Researcher: The binder covers a face of beta strands, with neighbouring loops and a helix, on bL25, a large ribosomal subunit protein from Pseudomonadota.

The target sequence is: MKFNATARSVQGSSASRRLRRAGRVPAIVYGGSAAPLNIELDHNEIYHALRKEEFHASILQMQLDGKEEAVLLRSVQWHAYKPQVLHVDFQRVDANQALHTKVPLHFINGENSPAVKLSSAIISHVVTELEITCLPAALPQYIEVDLGNLLGGGSVHLSDVKLPKGVTYVAHGSDANPVLASALVKGGGAAAADEGGDAAAAETPAA

The starting design, a helical minibinder of 81 residues, is: DERQYARNEMFRLMFRAAVYGDDLAEFREEGDEIALRVLEREIEELRRKLEELERRYPGYANEEMKKARRALDELLRKLRQ

Co-folded model of the target and the binder:
Amino acid sequence: MKFNATARSVQGSSASRRLRRAGRVPAIVYGGSAAPLNIELDHNEIYHALRKEEFHASILQMQLDGKEEAVLLRSVQWHAYKPQVLHVDFQRVDANQALHTKVPLHFINGENSPAVKLSSAIISHVVTELEITCLPAALPQYIEVDLGNLLGGGSVHLSDVKLPKGVTYVAHGSDANPVLASALVKGGGAAAADEGGDAAAAETPAA
Amino acid sequence: DERQYARNEMFRLMFRAAVYGDDLAEFREEGDEIALRVLEREIEELRRKLEELERRYPGYANEEMKKARRALDELLRKLRQ
């Protein structure tokens, strides 16, 4: 996808206000070996682009002063209650250098899982996005998490998910295998029986 | 590279702090109390992200992190006046 940008030549304490009055949005491009760059965008153009999922999830071609740069959308600041984009952050992309970003999780087949159908469980999405590293060409728009085999009282961990080719999870602290979703069942009896079945059966008192 | 990632995040935080300064001035001139309260929460969130970044990459603590911290603290002080 492409979008147009113009380099900002003048910065000052009121610069963003003047841009917005002219229908422009302040933005930044950072990363790579080049210095960070202040840019401006057409509000209507970027507003409509931001409504497309593809704009958020793909490598973009920024048209800047007759040149093209590959960038990734990093963040958007919206006005609290007006349909107004306040500012946008982009990160430069190098095809040969791994990037480090968060991608959304899409949970599928939850309603068809044994947890929901057999145990009337409530699916809790513990993690909604996953921090990954990959080369730009391997960047997925999202990662699917299949809940089709999730049992009541059970959980889906990262190790239960097949990551797309070229994508590696970035652990935070010591949690190399986080819980992504869990199935919450009312009442402890069924969960206890399932989890301790082997031990409980072996340890059942003769009384 | 983890050091490059931390450097990129610091630049992003610095530019966000600068734009938030412009937002603060604009919202105050307009008397937009709702936008100012949201802005305060956004700045607090950004400061928490900076603190997390400092803990995660302690060998990168440098002049840029100090500048970002000062900029965010200054914005919060102005908001709370």

Modeller: All structures and binding outcomes here are computed, not measured. Each variant is built on and compared with the incumbent, the best design so far.

Researcher: Binder Asn8, in the first helix, rests against target Tyr30. Would Asn8 to Ser strengthen the grip?

Modeller: No, it weakens the predicted grip. Serine hardly reaches Tyr30, and packing is lost elsewhere, including binder Phe11 on target Pro36. The side chain is probably too short.

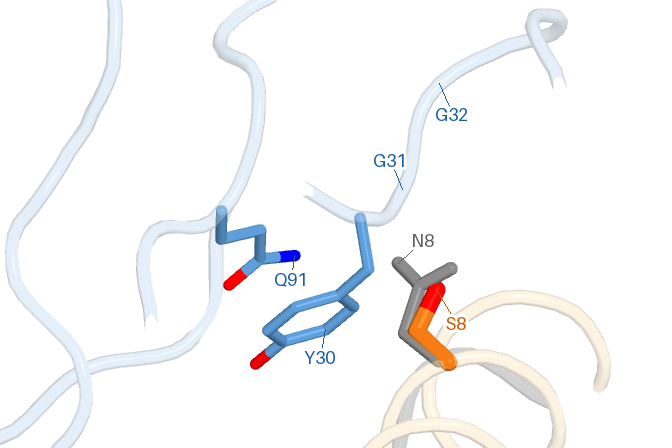
Asn8 to Ser near target Tyr30 and Gln91, with the old side chain gray, the new one orange and target residues blue. Dashes in these pictures mark polar contacts in a single prediction; the discussion ignores those that don't recur across predictions.

Researcher: Binder Asp22, further along that helix, hydrogen-bonds to target Ser16. True or false: Asn8 to Met together with Asp22 to Asn changes binding very little.

Modeller: False; predicted binding deteriorates sharply. The binder has no reliable placement on the target, and neither swap can be blamed alone.

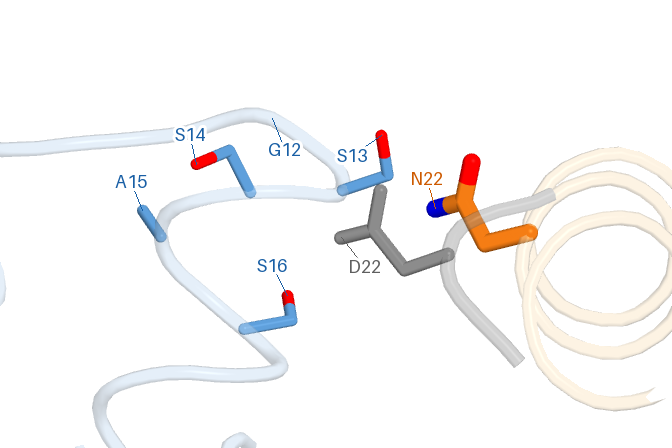
Asp22 to Asn beside the target stretch from Gly12 to Ser16.

Researcher: Binder Arg12, also in the first helix, lies against target Tyr30 and forms a salt bridge with target Asp89. Is Arg12 to Glu beneficial, detrimental or neutral?

Modeller: Detrimental, by prediction. Glutamate keeps the packing and pairs with target Arg74, but puts a negative charge beside Asp89. That repulsion likely outweighs the new pairing.

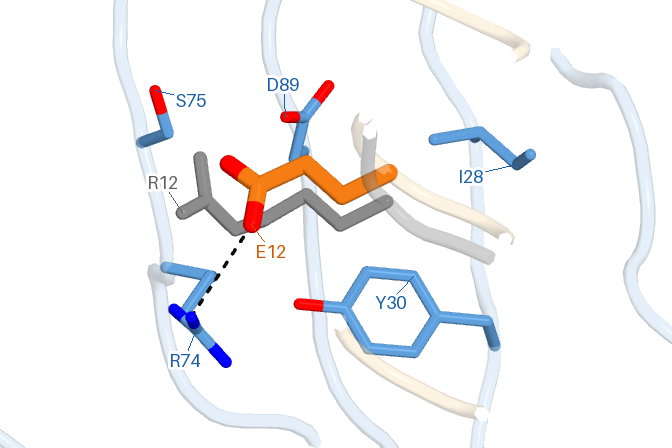
Arg12 to Glu among target Tyr30, Arg74 and Asp89.

Researcher: Binder Val38, in the second helix, touches target Ala80. How is binding affected by Val38 to Ile?

Modeller: Negatively, as modelled. Isoleucine makes no lasting target contact, and binder Tyr20 and Glu42 lose interactions with target Gln77. The extra bulk may fit poorly against this loop.

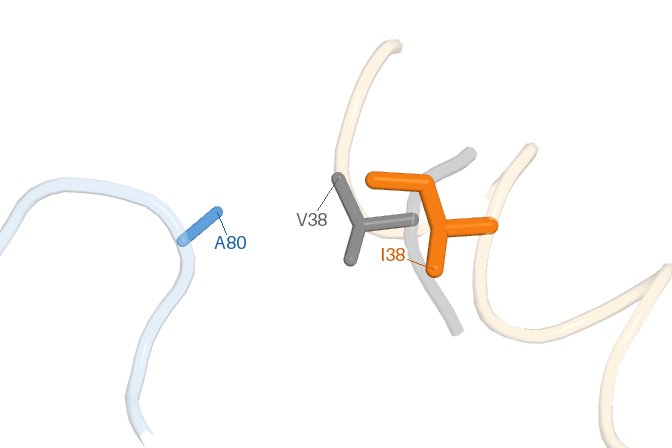
Val38 to Ile near target Ala80.

Researcher: Binder Phe15, midway along the first helix, sits on target Ile28. Does Phe15 to Tyr reduce the binder's hold?

Modeller: No, the predicted hold becomes firmer, and this variant becomes the incumbent. Tyrosine keeps Ile28 and adds packing and a hydrogen bond with target His87. Its hydroxyl plausibly anchors the ring, although neighbouring contacts also rearrange.

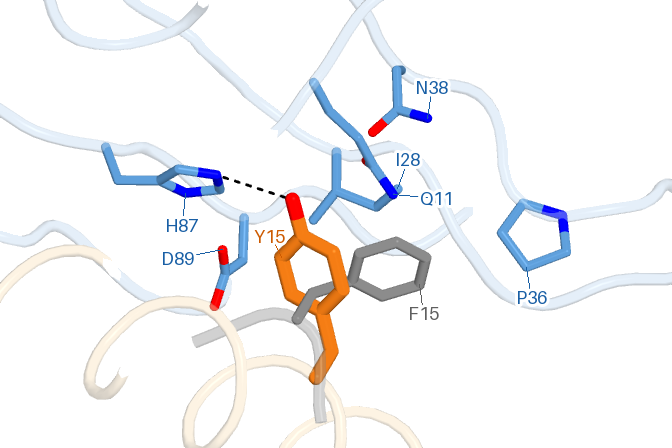
Phe15 to Tyr among target Ile28, Asn38 and His87.

Researcher: Binder Tyr57, in a loop, only grazes target His100. Which way does affinity move with Tyr57 to Leu?

Modeller: Downward, in the prediction. Leucine has no stable contact with the target, but losing so marginal a touch does not really explain the decline.

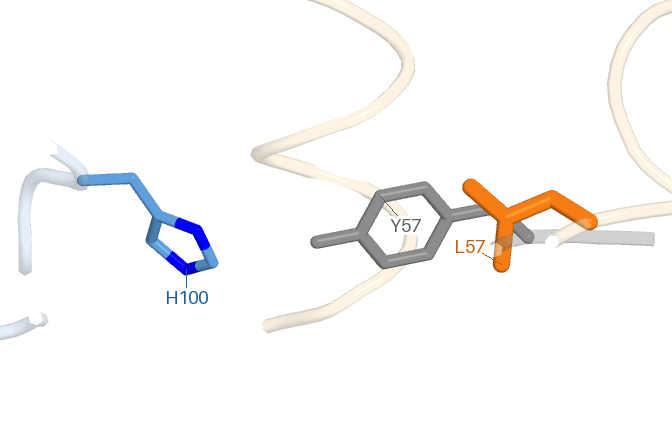
Tyr57 to Leu near target His100.

Researcher: Binder Asp32, in the loop after the first helix, leans on target Tyr81 and hydrogen-bonds to it. Would Asp32 to Asn strengthen the grip?

Modeller: No, the predicted grip is far weaker, with no trustworthy bound arrangement. Asparagine is similar in size but uncharged, so the carboxylate may be needed to hold Tyr81 or shape the binder's loop.

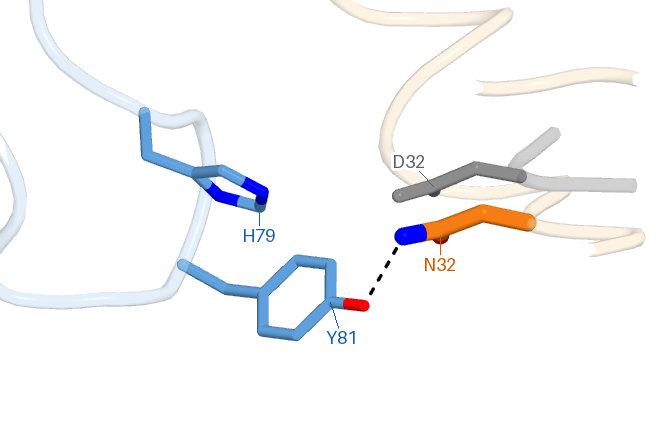
Asp32 to Asn beside target His79 and Tyr81.

Researcher: Binder Arg16, in the first helix, hydrogen-bonds to target Gln77 and His87 and pairs with target Asp89. True or false: Arg16 to Tyr changes binding very little.

Modeller: False; computed binding deteriorates. Tyrosine lies against all three and hydrogen-bonds to target Ser75 and Asp89. Those contacts apparently cannot make up for the lost salt bridge and the rearrangement around it.

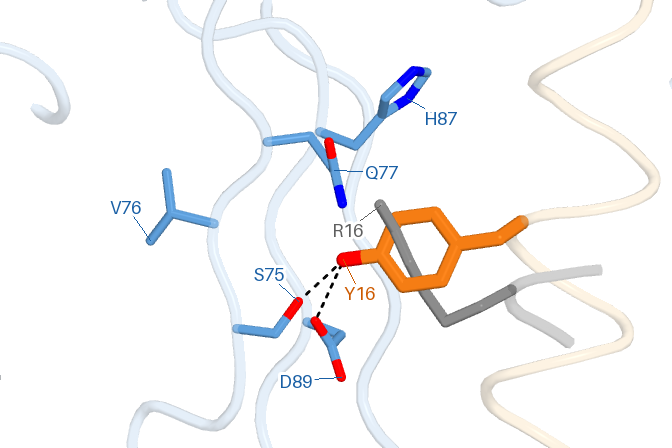
Arg16 to Tyr among target Ser75, Gln77, His87 and Asp89.

Researcher: Binder Glu9, in the same helix, forms a salt bridge with target Arg74. Choose a label for Glu9 to Arg: beneficial, detrimental or neutral.

Modeller: Strongly detrimental, by prediction. No dependable complex emerges to inspect, but turning attraction to Arg74 into repulsion is a likely cause.

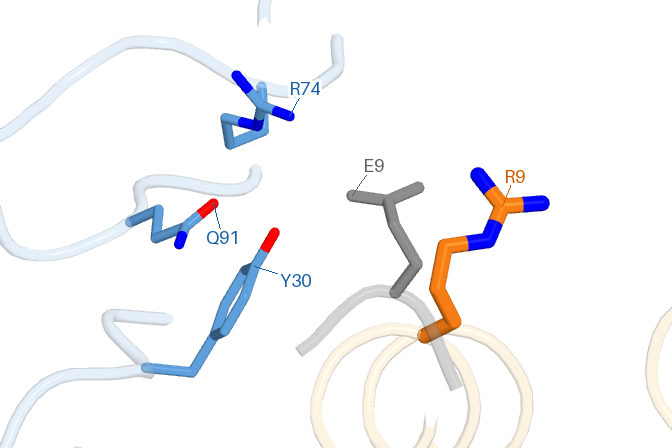
Glu9 to Arg near target Tyr30, Arg74 and Gln91.

Researcher: Binder Arg16 still links target Gln77, His87 and Asp89. How is binding affected by Arg16 to Ser?

Modeller: Negatively, as computed. Serine only brushes Asp89, and presumably lacks both the reach and the charge to join those strand residues.

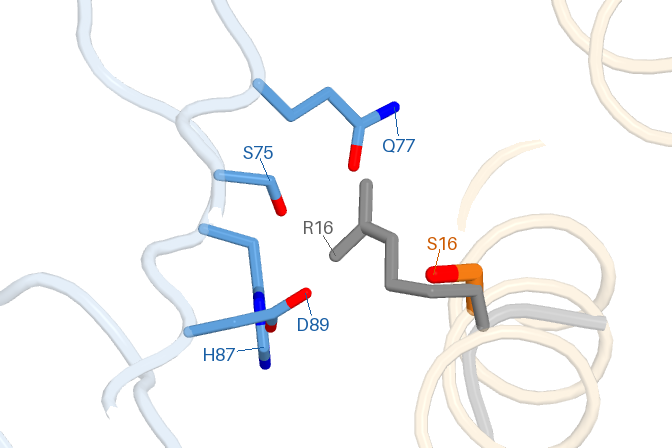
Arg16 to Ser near target Gln77, His87 and Asp89.

Researcher: Binder Asp23, late in the first helix, hydrogen-bonds to target Gln77. Does Asp23 to Leu reduce the hold?

Modeller: No, the modelled hold becomes firmer, so Leu23 joins Tyr15 in the incumbent. Leucine nestles against target Gln77 and Leu86, while binder Arg12 and Glu42 gain hydrogen bonds to target Ser75 and Gln77, respectively. This patch seems to suit a nonpolar side chain better than a charged one.

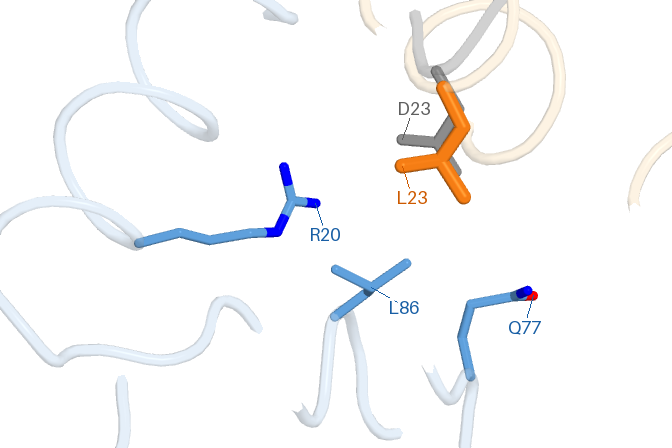
Asp23 to Leu among target Arg20, Gln77 and Leu86.

Researcher: Binder Tyr5, early in the first helix, touches target His100, while binder Arg12 contacts target Tyr30, Arg74 and Ser75. Which way does affinity move with Tyr5 to Phe plus Arg12 to Ser?

Modeller: Predicted affinity stays about where it is, and neither swap is kept. Phenylalanine spreads across target Ala98, Leu99 and His100, but serine retains only Tyr30, and binder Arg16 loses its bonds to target Gln77 and Asp89. Gains and losses may cancel.

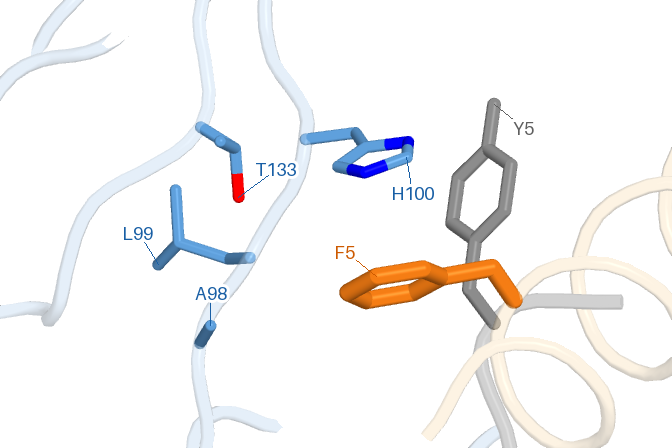
Tyr5 to Phe beside target Ala98, Leu99 and His100.

Researcher: Binder Gln4 scarcely reaches target Gln97, and binder Leu76, in the third helix, has no regular target contact. Would Gln4 to Arg with Leu76 to Ile strengthen the grip?

Modeller: Yes, predicted binding strengthens, and both enter the incumbent. Arg4 lies against Gln97 and hydrogen-bonds to it, Ile76 stays off the interface, and binder Arg56 gains a salt bridge with target Glu131. Arginine's longer reach may help, but the two swaps' contributions cannot be separated.

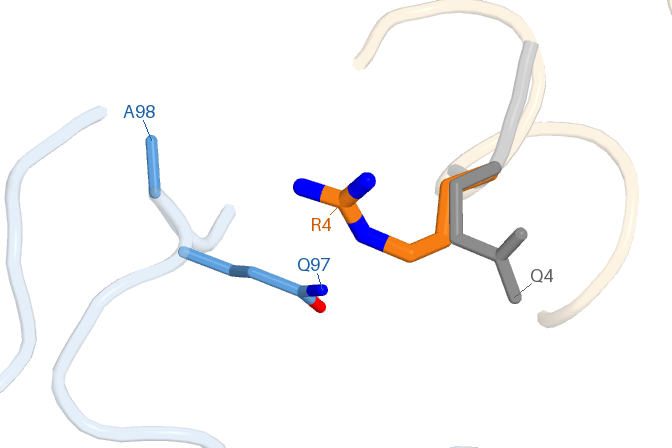
Gln4 to Arg near target Gln97 and Ala98.

Researcher: Binder Val19, a helical turn from Tyr15, rests on target His87. True or false: Val19 to Ala changes binding very little.

Modeller: False; modelled binding deteriorates. Alanine still touches His87, but binder Tyr15 loses its hydrogen bonds to target Asn38 and His87 and settles against target Tyr30 and Pro36. Valine's bulk probably helps keep that tyrosine aligned.

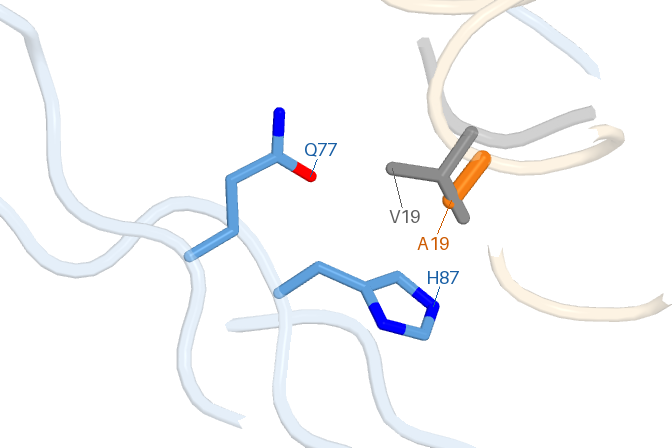
Val19 to Ala beside target Gln77 and His87.

Researcher: Binder Ile34, in the second helix, touches target Tyr81. Is Ile34 to Tyr, combined with Val19 to Ala, beneficial, detrimental or neutral?

Modeller: Detrimental, by prediction. Tyr34 covers target Ala80 as well as Tyr81, but binder Tyr15 again loses its bond to target Asn38. The larger ring does not rescue the alanine variant, and its effect alone is unknown.

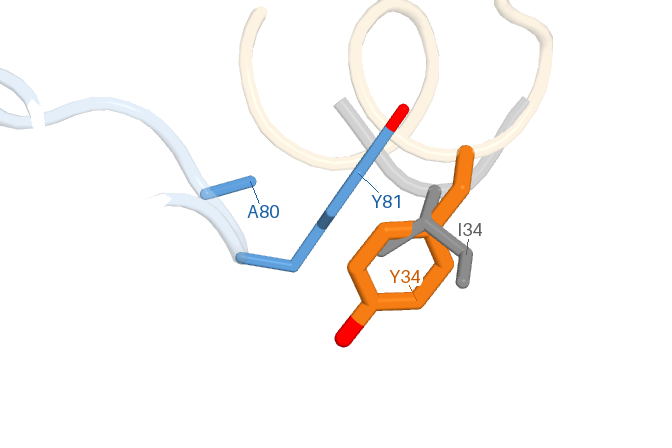
Ile34 to Tyr beside target Ala80 and Tyr81.

Researcher: Which design is best overall?

Modeller: The one carrying Gln4 to Arg, Phe15 to Tyr, Asp23 to Leu and Leu76 to Ile. Its predicted binding is far better than the starting design's, with a confidently modelled interface.

Its sequence is: DERRYARNEMFRLMYRAAVYGDLLAEFREEGDEIALRVLEREIEELRRKLEELERRYPGYANEEMKKARRALDELIRKLRQ

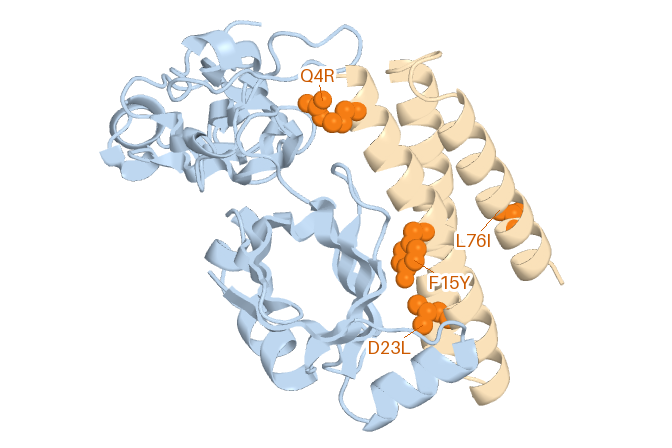
The whole final complex, with the target pale blue, the binder pale orange and side chains that differ from the start as orange spheres.

Researcher: What does this target want from a binder?

Modeller: The predictions favor a first helix that mixes packing with polar bonds across the target's strands. At its centre, binder Tyr15 offers a ring to target Ile28 and hydrogen bonds to target Asn38 and His87, with binder Val19 apparently supporting it. Binder Arg16 supplies a long, positive side chain for target Asp89, and binder Leu23 a nonpolar one for target Gln77 and Leu86.

Around that centre, they favor keeping binder Asn8 against target Tyr30, and acidic binder Glu9 and Asp32 near target Arg74 and Tyr81, respectively. Binder Arg4 and Ile76 are supported only as a pair.

On the binder, the predictions argue against a negative charge at position 12, a positive one at 9, smaller side chains at 8, 16 or 19, and leucine in place of Tyr57. Even conservative swaps, Asp32 to Asn and Val38 to Ile, cost predicted binding beside the target's Ala80 and Tyr81 loop.